Target: pca regulon transcriptional regulator PcaR, from Alphaproteobacteria: MSDKDPYSVPGLVRGLTLLQTFTPQRPEQTMAQLAQTLGITRSAVFRTVHTLVQEGFLLPVRDGNHFRLGPAVLRVSYGYLASRELLEVAQKPLEALRDAQDWSGHLGVLDGRHILYLIRLPASDGLSSLVHVGSRLPATMTAMGRVLLSRKTEPQIRRLLEGQPKAATEKALAAWRKDSASPSVIHNGSFETGLCSVAAPIHDMSGEVVAAISATKQTDTVPASVEREVLKTAYAISRAMGWNAPAP

Starting binder, a nanobody (both chains are numbered sequentially as shown): QVQLQESGGGLVQAGGSLRLSCAASERTISDYLVGWFRQGPGKEREFAAAIFWTDGIAYYADSVKGRFTISRDNDKNTVYLQMNSLKPDDTAVYYCAAAFFRENSGRLREEDADYWGQGTQVTVSS

Backbone model:
Amino acid sequence: MSDKDPYSVPGLVRGLTLLQTFTPQRPEQTMAQLAQTLGITRSAVFRTVHTLVQEGFLLPVRDGNHFRLGPAVLRVSYGYLASRELLEVAQKPLEALRDAQDWSGHLGVLDGRHILYLIRLPASDGLSSLVHVGSRLPATMTAMGRVLLSRKTEPQIRRLLEGQPKAATEKALAAWRKDSASPSVIHNGSFETGLCSVAAPIHDMSGEVVAAISATKQTDTVPASVEREVLKTAYAISRAMGWNAPAP
Amino acid sequence: QVQLQESGGGLVQAGGSLRLSCAASERTISDYLVGWFRQGPGKEREFAAAIFWTDGIAYYADSVKGRFTISRDNDKNTVYLQMNSLKPDDTAVYYCAAAFFRENSGRLREEDADYWGQGTQVTVSS
């Protein structure tokens, strides 16, 4: 075995591995069982379990000899569970959009300062496949990212912009103000010969924006008909997510 | 603030190869599109290649596609431009640049770049 990746944190890897040993079929484990499963000393597993209990990822049960997954696990997983339901709801409407317009369709969610691509539906041109499922791009650099940022408050945007040059900050704030006033974000492309994008927000039952969709194509401009169909598709997906607003 | 420092320029014969490096400041530049521009003698500065730091998606100018490869090394906070099959027309000062925000999709435009390196000379002799 080669020596470890110098950036790997062994204690963190151990903790994550330990949590994954819990299943519906094995919901409780003792310290001894965990040490055996992980192939490490009892003292090493003790420190890992202690930390996970302190952080709420494990709960001691019975007489304290057994441990279960704790509620911190659910808090961490909430965003992922929402995204999964979103994928199922969004798939067919995005396919219909791609098929009717011959524009590539995408679904993305905000992950920190990045847009995480969850659905990619290429159209006939194939060139819109610059991203793949799991791609993380800076939110400030994509139409979908700008849609999601546009729904943040000004203090939140200013915090994101901290440490950037004055010129970059002013450009980003001007764009944020414009995007906040618009139902969609149009991102005219200059990649090689004009890759265009239009993006619109997805709302859940609470009314909060939880995702964005986009359509892209290598072309000079976004037709008004394509923007309308993207907005209509975003509304349909939002309704399926439980959003109870009247049609725009 | 991001600071960019290029290295690896020099003199090479036509058909040869050269690898440029752009070291970023100790700050993580994962929020940026990072790339290379070049300016040949008597020409305007033009886009060559760019890469998104987080997932390594790359873009190329038509004039360098298939010959140049951009990559990054997160451990060293560095972007590389591997230049193969070099031609005399590739002679230029090569500039590293980074953009935090852009109004348009696609390649990195000169007006979008917020940070610039000082440049490194590449000369391709016949």

Everything below about structure and binding was inferred by computer; none of it was observed in an experiment.

**Mutant 1: p.Arg109Lys**

Bearing the p.Arg109Lys substitution, the binder was predicted to bind the target with unchanged strength, so the starting design stayed the incumbent. Position 109 is in the binder's CDR3, where Arg109 only grazed the target's Ser190, and Lys109 did the same. Nearby, the binder's Arg107 picked up contact with the target's Glu192. The mutation kept the positive charge at a marginal position, which probably explains the small effect.

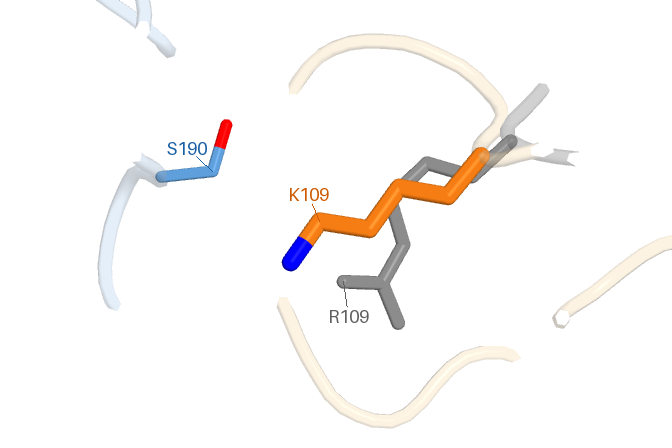
Close-up of p.Arg109Lys near the target's Ser190, with the old side chain in gray, the new one in orange and the target in blue. Throughout, dashed lines are the polar contacts of just the one model drawn; only those that persist from model to model count as bonds in the text.

**Mutant 2: p.Ser105Glu**

Predicted affinity after p.Ser105Glu stood above that of the incumbent, and the mutation was carried forward. Ser105, also in CDR3, had hydrogen-bonded to the target's His187 and, backbone to backbone, to Asn188. Glu105 touched Thr142, His187 and Ser197, and its side chain hydrogen-bonded to Ser197 and to the backbone of Ala143. The binder's Glu103 lost a backbone hydrogen bond to Arg146. The likely reason for the gain is reach: glutamate is longer than serine and still polar, which suits this polar patch.

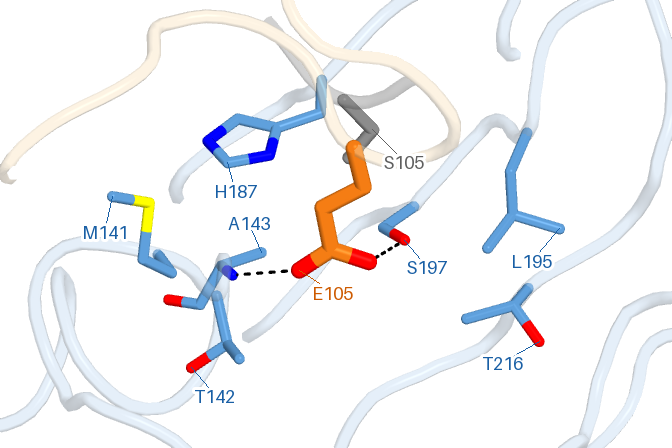
Close-up of p.Ser105Glu with the target's Met141, Thr142, Ala143, His187, Leu195, Ser197 and Thr216.

**Mutant 3: p.Ile57Leu**

Computed binding strength for the p.Ile57Leu variant seemed level with the incumbent's, so Ile57 was kept. This CDR2 residue had rested against the target's Leu130 and Val131; Leu57 kept Leu130 but not Val131. The two side chains are similarly sized and equally greasy, which presumably made them nearly interchangeable here.

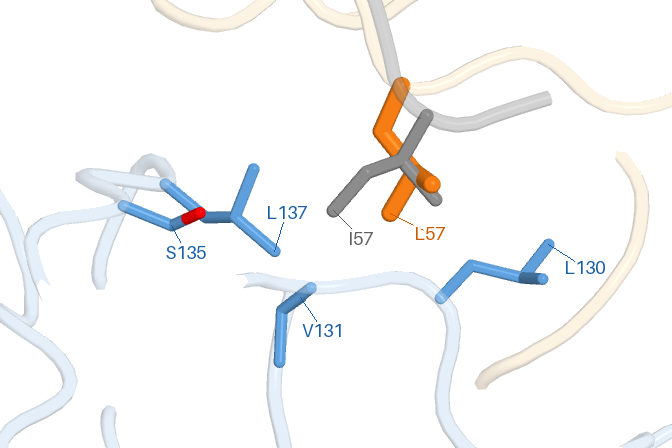
Close-up of p.Ile57Leu with the target's Leu130, Val131, Ser135 and Leu137.

**Mutant 4: p.Phe100Tyr/p.Phe101Asn**

Once p.Phe100Tyr/p.Phe101Asn was made, the binder was predicted to grip the target far more loosely than the incumbent did, and the pair was dropped. These neighbours sit in CDR3. Phe100 had touched the target's Thr140, Leu161, Gln164 and Ala168, with a backbone hydrogen bond to Thr140. Phe101 had covered Thr140, Arg146, Lys171, Ala172 and Ala175. Neither replacement could be placed reliably. Asparagine is smaller and more polar than phenylalanine, so it may have been a poor substitute at 101, but the pair doesn't separate the two effects.

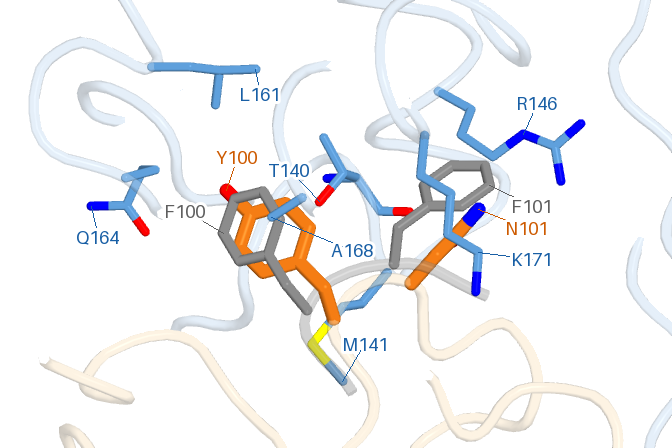
Close-up of p.Phe100Tyr/p.Phe101Asn with the target's Thr140, Met141, Arg146, Leu161, Gln164, Ala168 and Lys171.

**Mutant 5: p.Gly106Pro/p.Arg107Lys**

Bearing the p.Gly106Pro/p.Arg107Lys substitutions, the binder was predicted to bind the target much more weakly, and the incumbent stood. In CDR3, Gly106 had made only slight contact with the target's Leu195, while Arg107 had formed a salt bridge with Glu192. The model lost a dependable position for both new residues. Lysine keeps arginine's charge, whereas proline is far more rigid than glycine, so proline may be the likelier culprit; no single mutation tested that.

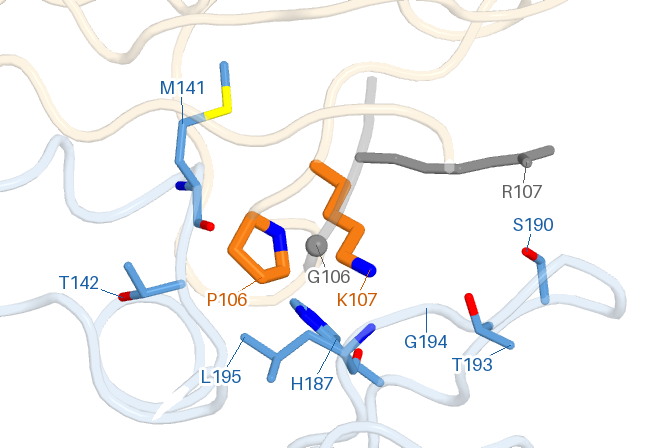
Close-up of p.Gly106Pro/p.Arg107Lys, laid onto the earlier design's pose, with the target's Met141, Thr142, His187, Ser190, Thr193, Gly194 and Leu195.

**Mutant 6: p.Phe101Tyr/p.Asn104Tyr**

Predicted affinity after p.Phe101Tyr/p.Asn104Tyr stood below that of the incumbent, so neither mutation was kept. Phe101 still had its broad contact with the target's Thr140, Arg146, Lys171, Ala172 and Ala175, while Asn104, further along CDR3, had merely brushed His187 and Asn188. Neither tyrosine settled into a trustworthy placement. Tyrosine adds a polar hydroxyl to phenylalanine's ring, which may not have suited the surface under 101, though the much bulkier side chain at 104 could equally be to blame.

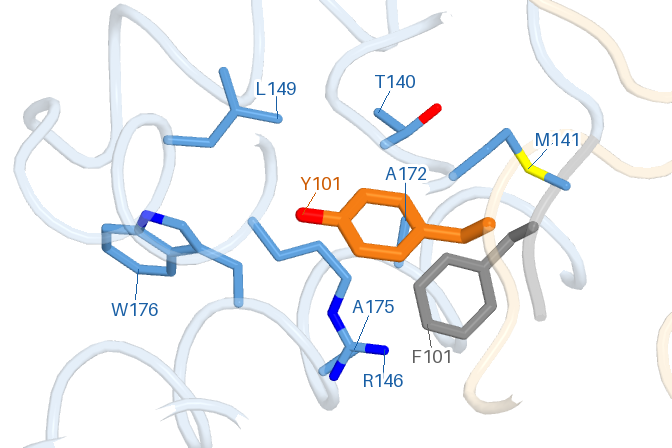
Close-up of p.Phe101Tyr with the target's Thr140, Met141, Arg146, Leu149, Ala172, Ala175 and Trp176.

**Mutant 7: p.Ile29Leu/p.Arg102Leu**

Computed binding strength for the p.Ile29Leu/p.Arg102Leu variant seemed higher than the incumbent's, and both mutations went forward. Residue 29, in CDR1, had no steady target contact before or after. In CDR3, Arg102 had touched the target's Met141 and hydrogen-bonded to its backbone; Leu102 kept the contact, lost that bond, and made a backbone hydrogen bond to Arg146. New backbone hydrogen bonds also ran from the binder's Ser30 to His114 and from Glu103 to Arg146. A greasy leucine plausibly suits Met141 better than a charged arginine, but the credit can't be split.

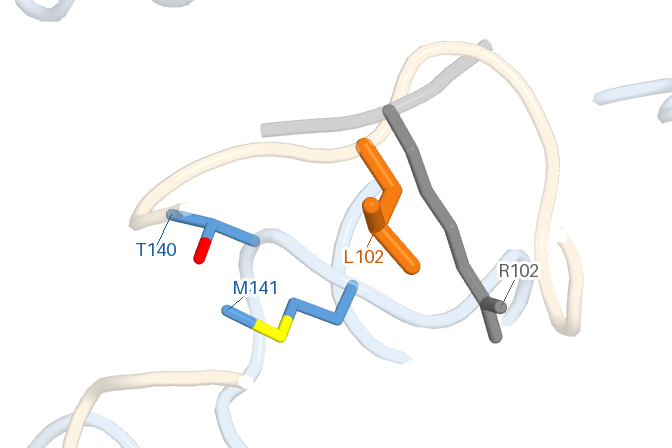
Close-up of p.Arg102Leu with the target's Thr140 and Met141.

**Mutant 8: p.Thr54Ile/p.Glu111Ser**

Once p.Thr54Ile/p.Glu111Ser was made, the binder was predicted to grip the target more tightly than the incumbent did, and the pair was retained. In CDR2, Thr54 had touched the target's His114 and hydrogen-bonded to the backbone of Arg136; Ile54 kept only the His114 contact. In CDR3, residue 111 held its backbone hydrogen bond to Lys171 through the change. The binder's Asp31 gained a hydrogen bond to His114, while Ser30 and Glu103 each lost a backbone one. Isoleucine's larger nonpolar surface may have helped, but the two mutations weren't tested apart.

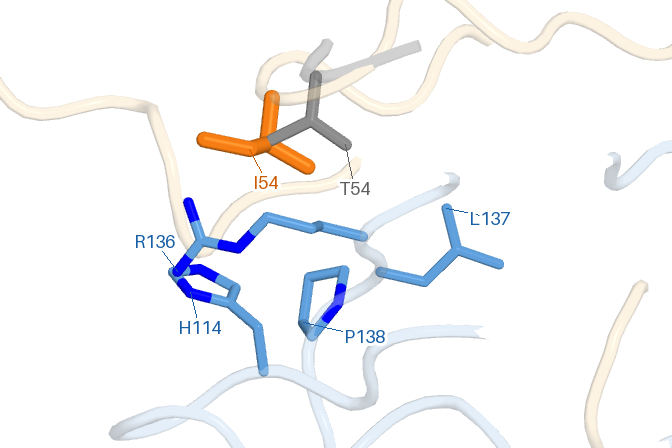
Close-up of p.Thr54Ile with the target's His114, Arg136, Leu137 and Pro138.

**Mutant 9: p.Phe101Tyr/p.Arg107Tyr**

Bearing the p.Phe101Tyr/p.Arg107Tyr substitutions, the binder was predicted to bind the target far less strongly, and the incumbent was unchanged. Tyr101 gained a hydrogen bond to the target's Arg146 but kept contact only with Arg146 and Ala175, giving up Thr140, Lys171 and Ala172. Arg107 had hydrogen-bonded to Ser190 and to the backbone of Gly189; Tyr107 leaned on Phe191 and Thr193 instead. Replacing a charged side chain with an uncharged aromatic one probably cost those polar contacts, though the share owed to each mutation is unknown.

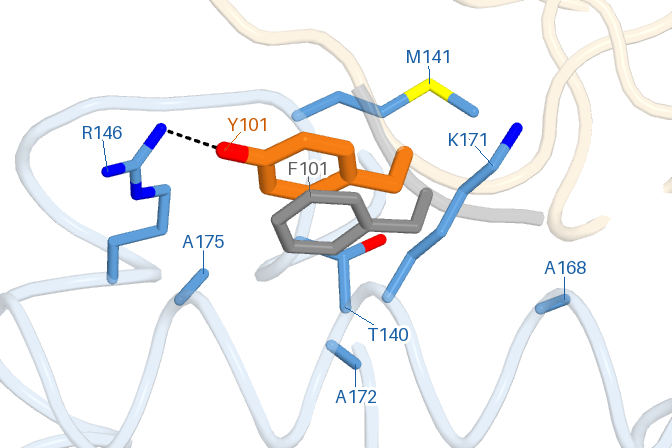
Close-up of p.Phe101Tyr with the target's Thr140, Met141, Arg146, Ala168, Lys171, Ala172 and Ala175.

**Mutant 10: p.Leu33Phe**

Predicted affinity after p.Leu33Phe stood far below that of the incumbent, so Leu33 stayed. This CDR1 residue touched the target's Met141 both before and after, and the binder's Asp55 and Arg72 even gained contacts with Gln25. The contacts listed therefore don't explain the loss. Phenylalanine is bulkier than leucine, and a shortage of room is one possible reason.

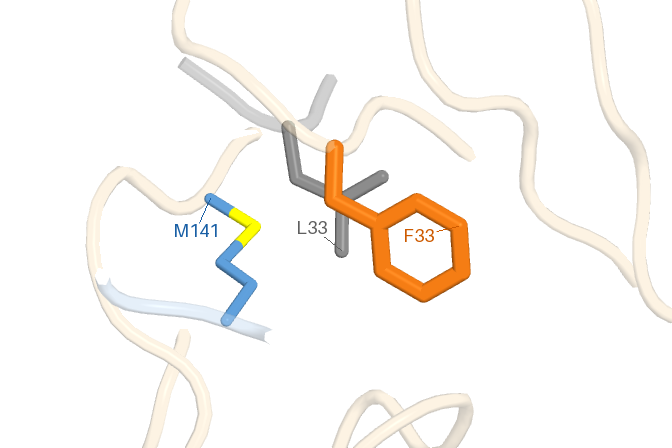
Close-up of p.Leu33Phe with the target's Met141.

**Mutant 11: p.Ile57Lys/p.Glu103Tyr**

Computed binding strength for the p.Ile57Lys/p.Glu103Tyr variant seemed much lower than the incumbent's, and the pair was discarded. Ile57 had been nestled against the target's Leu130 and Val131, and Glu103 had made a backbone hydrogen bond to Arg146. Neither new side chain had a pose worth trusting. A charged lysine is a poor match for two greasy residues, which may account for part of the drop; the contribution of Tyr103 is unresolved.

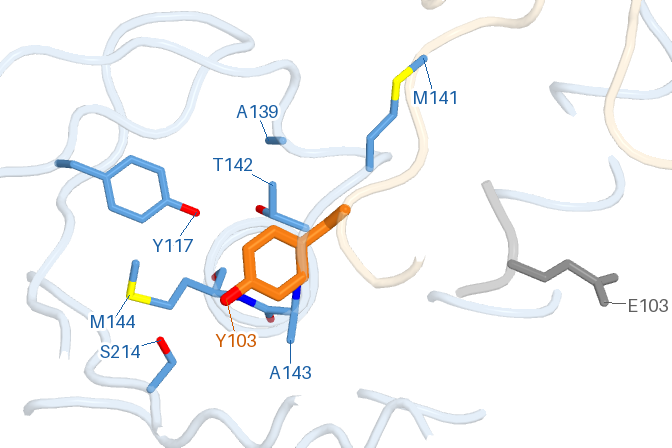
Close-up of p.Glu103Tyr, laid onto the earlier design's pose, with the target's Tyr117, Ala139, Met141, Thr142, Ala143, Met144 and Ser214.

**Mutant 12: p.Phe100Asp**

Once p.Phe100Asp was made, the binder was predicted to grip the target far more loosely than the incumbent did, so Phe100 remained. It had been touching the target's Thr140, Leu161, Gln164 and Ala168, and its backbone had hydrogen-bonded to Thr140. Asp100 had no well-defined position. The likely problem is that a small, charged side chain can't replace a large aromatic one beside Leu161 and Ala168.

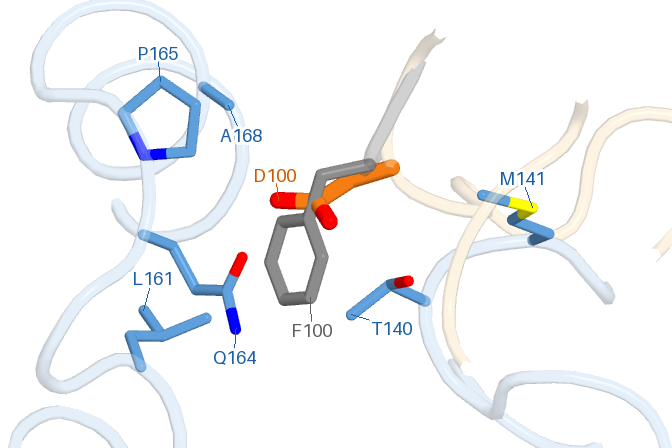
Close-up of p.Phe100Asp, laid onto the earlier design's pose, with the target's Thr140, Met141, Leu161, Gln164, Pro165 and Ala168.

**Mutant 13: p.Leu102Arg/p.Glu105Gly**

Bearing the p.Leu102Arg/p.Glu105Gly substitutions, the binder was predicted to bind the target much less strongly, and both were rejected. The first restored the starting residue at 102, giving up the leucine that touched Met141. The second removed the Glu105 side chain, which had hydrogen-bonded to the target's Ser197 and to the backbone of Ala143. Both sites became uncertain in the model. Glycine has no side chain to make such bonds, a probable contributor, although the pair leaves the split open.

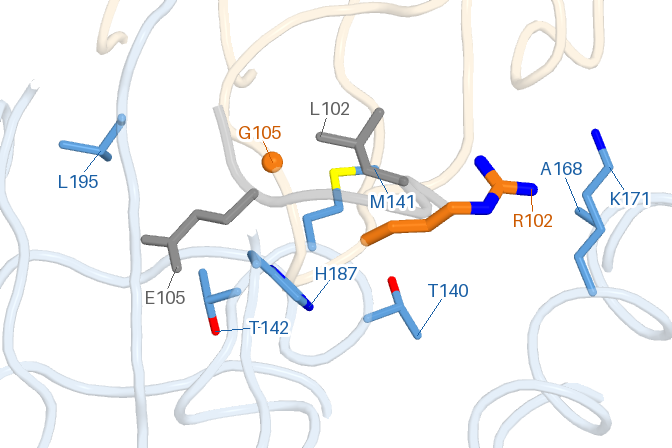
Close-up of p.Leu102Arg/p.Glu105Gly, laid onto the earlier design's pose, with the target's Thr140, Met141, Thr142, Ala168, Lys171, His187 and Leu195.

**Mutant 14: p.Tyr32Pro**

Predicted affinity after p.Tyr32Pro stood above that of the incumbent, and the mutation was carried forward. In CDR1, Tyr32 had hydrogen-bonded to the target's Gln164; Pro32 lost that and just skimmed Met141. Elsewhere, the binder's Phe100 gave up Leu161 and Ala168 but reached Pro165, Phe101 added Ala168, and Glu103 formed a salt bridge with Lys178. That new pairing of opposite charges may have outweighed the lost hydrogen bond, but the contacts don't settle it.

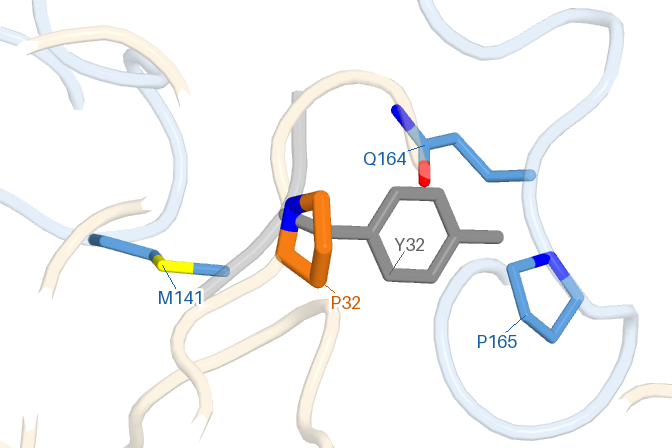
Close-up of p.Tyr32Pro with the target's Met141, Gln164 and Pro165.

**Mutant 15: p.Asp55Arg/p.Leu102Phe**

Computed binding strength for the p.Asp55Arg/p.Leu102Phe variant seemed far lower than the incumbent's, so the pair went no further. Asp55, in CDR2, had hydrogen-bonded to the target's Ser135, and Leu102 had touched Met141 while its backbone bonded to Arg146. No firm placement emerged for either replacement. Arg55 reverses the charge next to a stretch containing the target's Arg136, so repulsion is a plausible factor, but Phe102 may have contributed too.

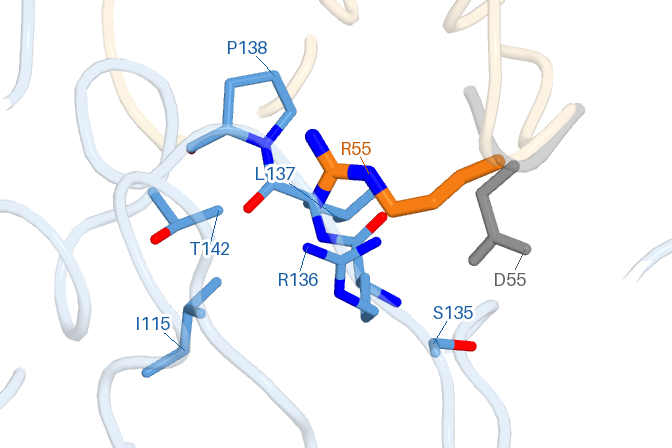
Close-up of p.Asp55Arg, laid onto the earlier design's pose, with the target's Ile115, Ser135, Arg136, Leu137, Pro138 and Thr142.

**Mutant 16: p.Ile54Pro**

Once p.Ile54Pro was made, the binder was predicted to grip the target more loosely than the incumbent did, and Ile54 was kept. Ile54 had touched the target's His114 and Arg136. Pro54 lost both and made a backbone hydrogen bond to Gln25 instead, while the binder's Asp112 gained one to Lys171. Losing isoleucine's nonpolar contact probably mattered more than those gains.

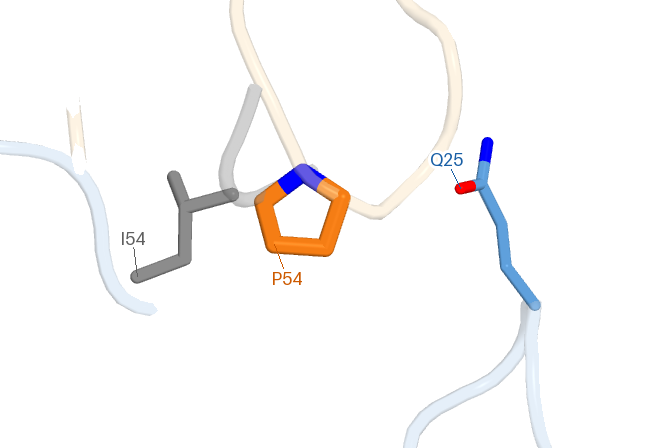
Close-up of p.Ile54Pro, with the old binder laid onto the new pose, and the target's Gln25.

**The final design**

The best design was the p.Tyr32Pro mutant, which also carried p.Ile29Leu, p.Thr54Ile, p.Arg102Leu, p.Ser105Glu and p.Glu111Ser. It was predicted to bind far more strongly than the starting design.

Final binder: QVQLQESGGGLVQAGGSLRLSCAASERTLSDPLVGWFRQGPGKEREFAAAIFWIDGIAYYADSVKGRFTISRDNDKNTVYLQMNSLKPDDTAVYYCAAAFFLENEGRLRESDADYWGQGTQVTVSS

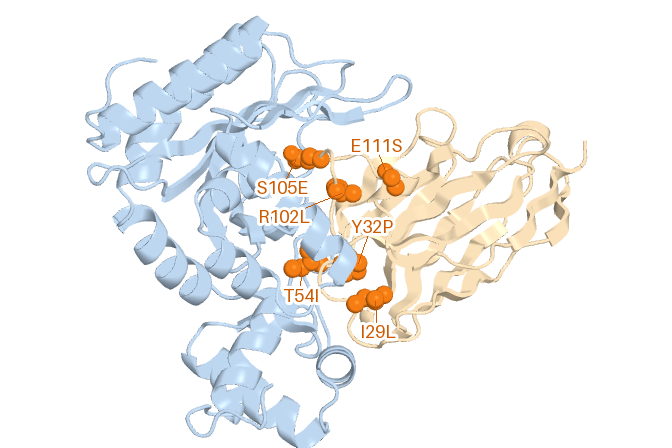
The whole final complex, with the target in pale blue, the binder in pale orange and the side chains that differ from the start as orange spheres.

**What this target wants from a binder**

The predictions favored a CDR3 that carries most of the interface. Position 100 wanted a large aromatic: aspartate alone was costly there. Phenylalanine also looked best at 101, where asparagine and tyrosine appeared only in losing pairs. Position 105 wanted a side chain with reach and polarity: glutamate helped on its own, and glycine failed as part of a pair. Leucine at 102 looked suited to Met141, though it was never tested alone.

In CDR2, position 57 accepted isoleucine or leucine, and lysine there belonged to a losing pair. Isoleucine at 54 arrived in a winning pair, and proline alone was worse. Asp55 is probably worth keeping, since its charge reversal was tried only in a losing pair. In CDR1, leucine at 33 was clearly favored over phenylalanine, and proline at 32 over tyrosine.

The things to avoid, then, are charged or shrunken side chains in place of the CDR3 phenylalanines, extra bulk at 33 and, more tentatively, proline at 106. Position 109 tolerated arginine or lysine and offered little to gain.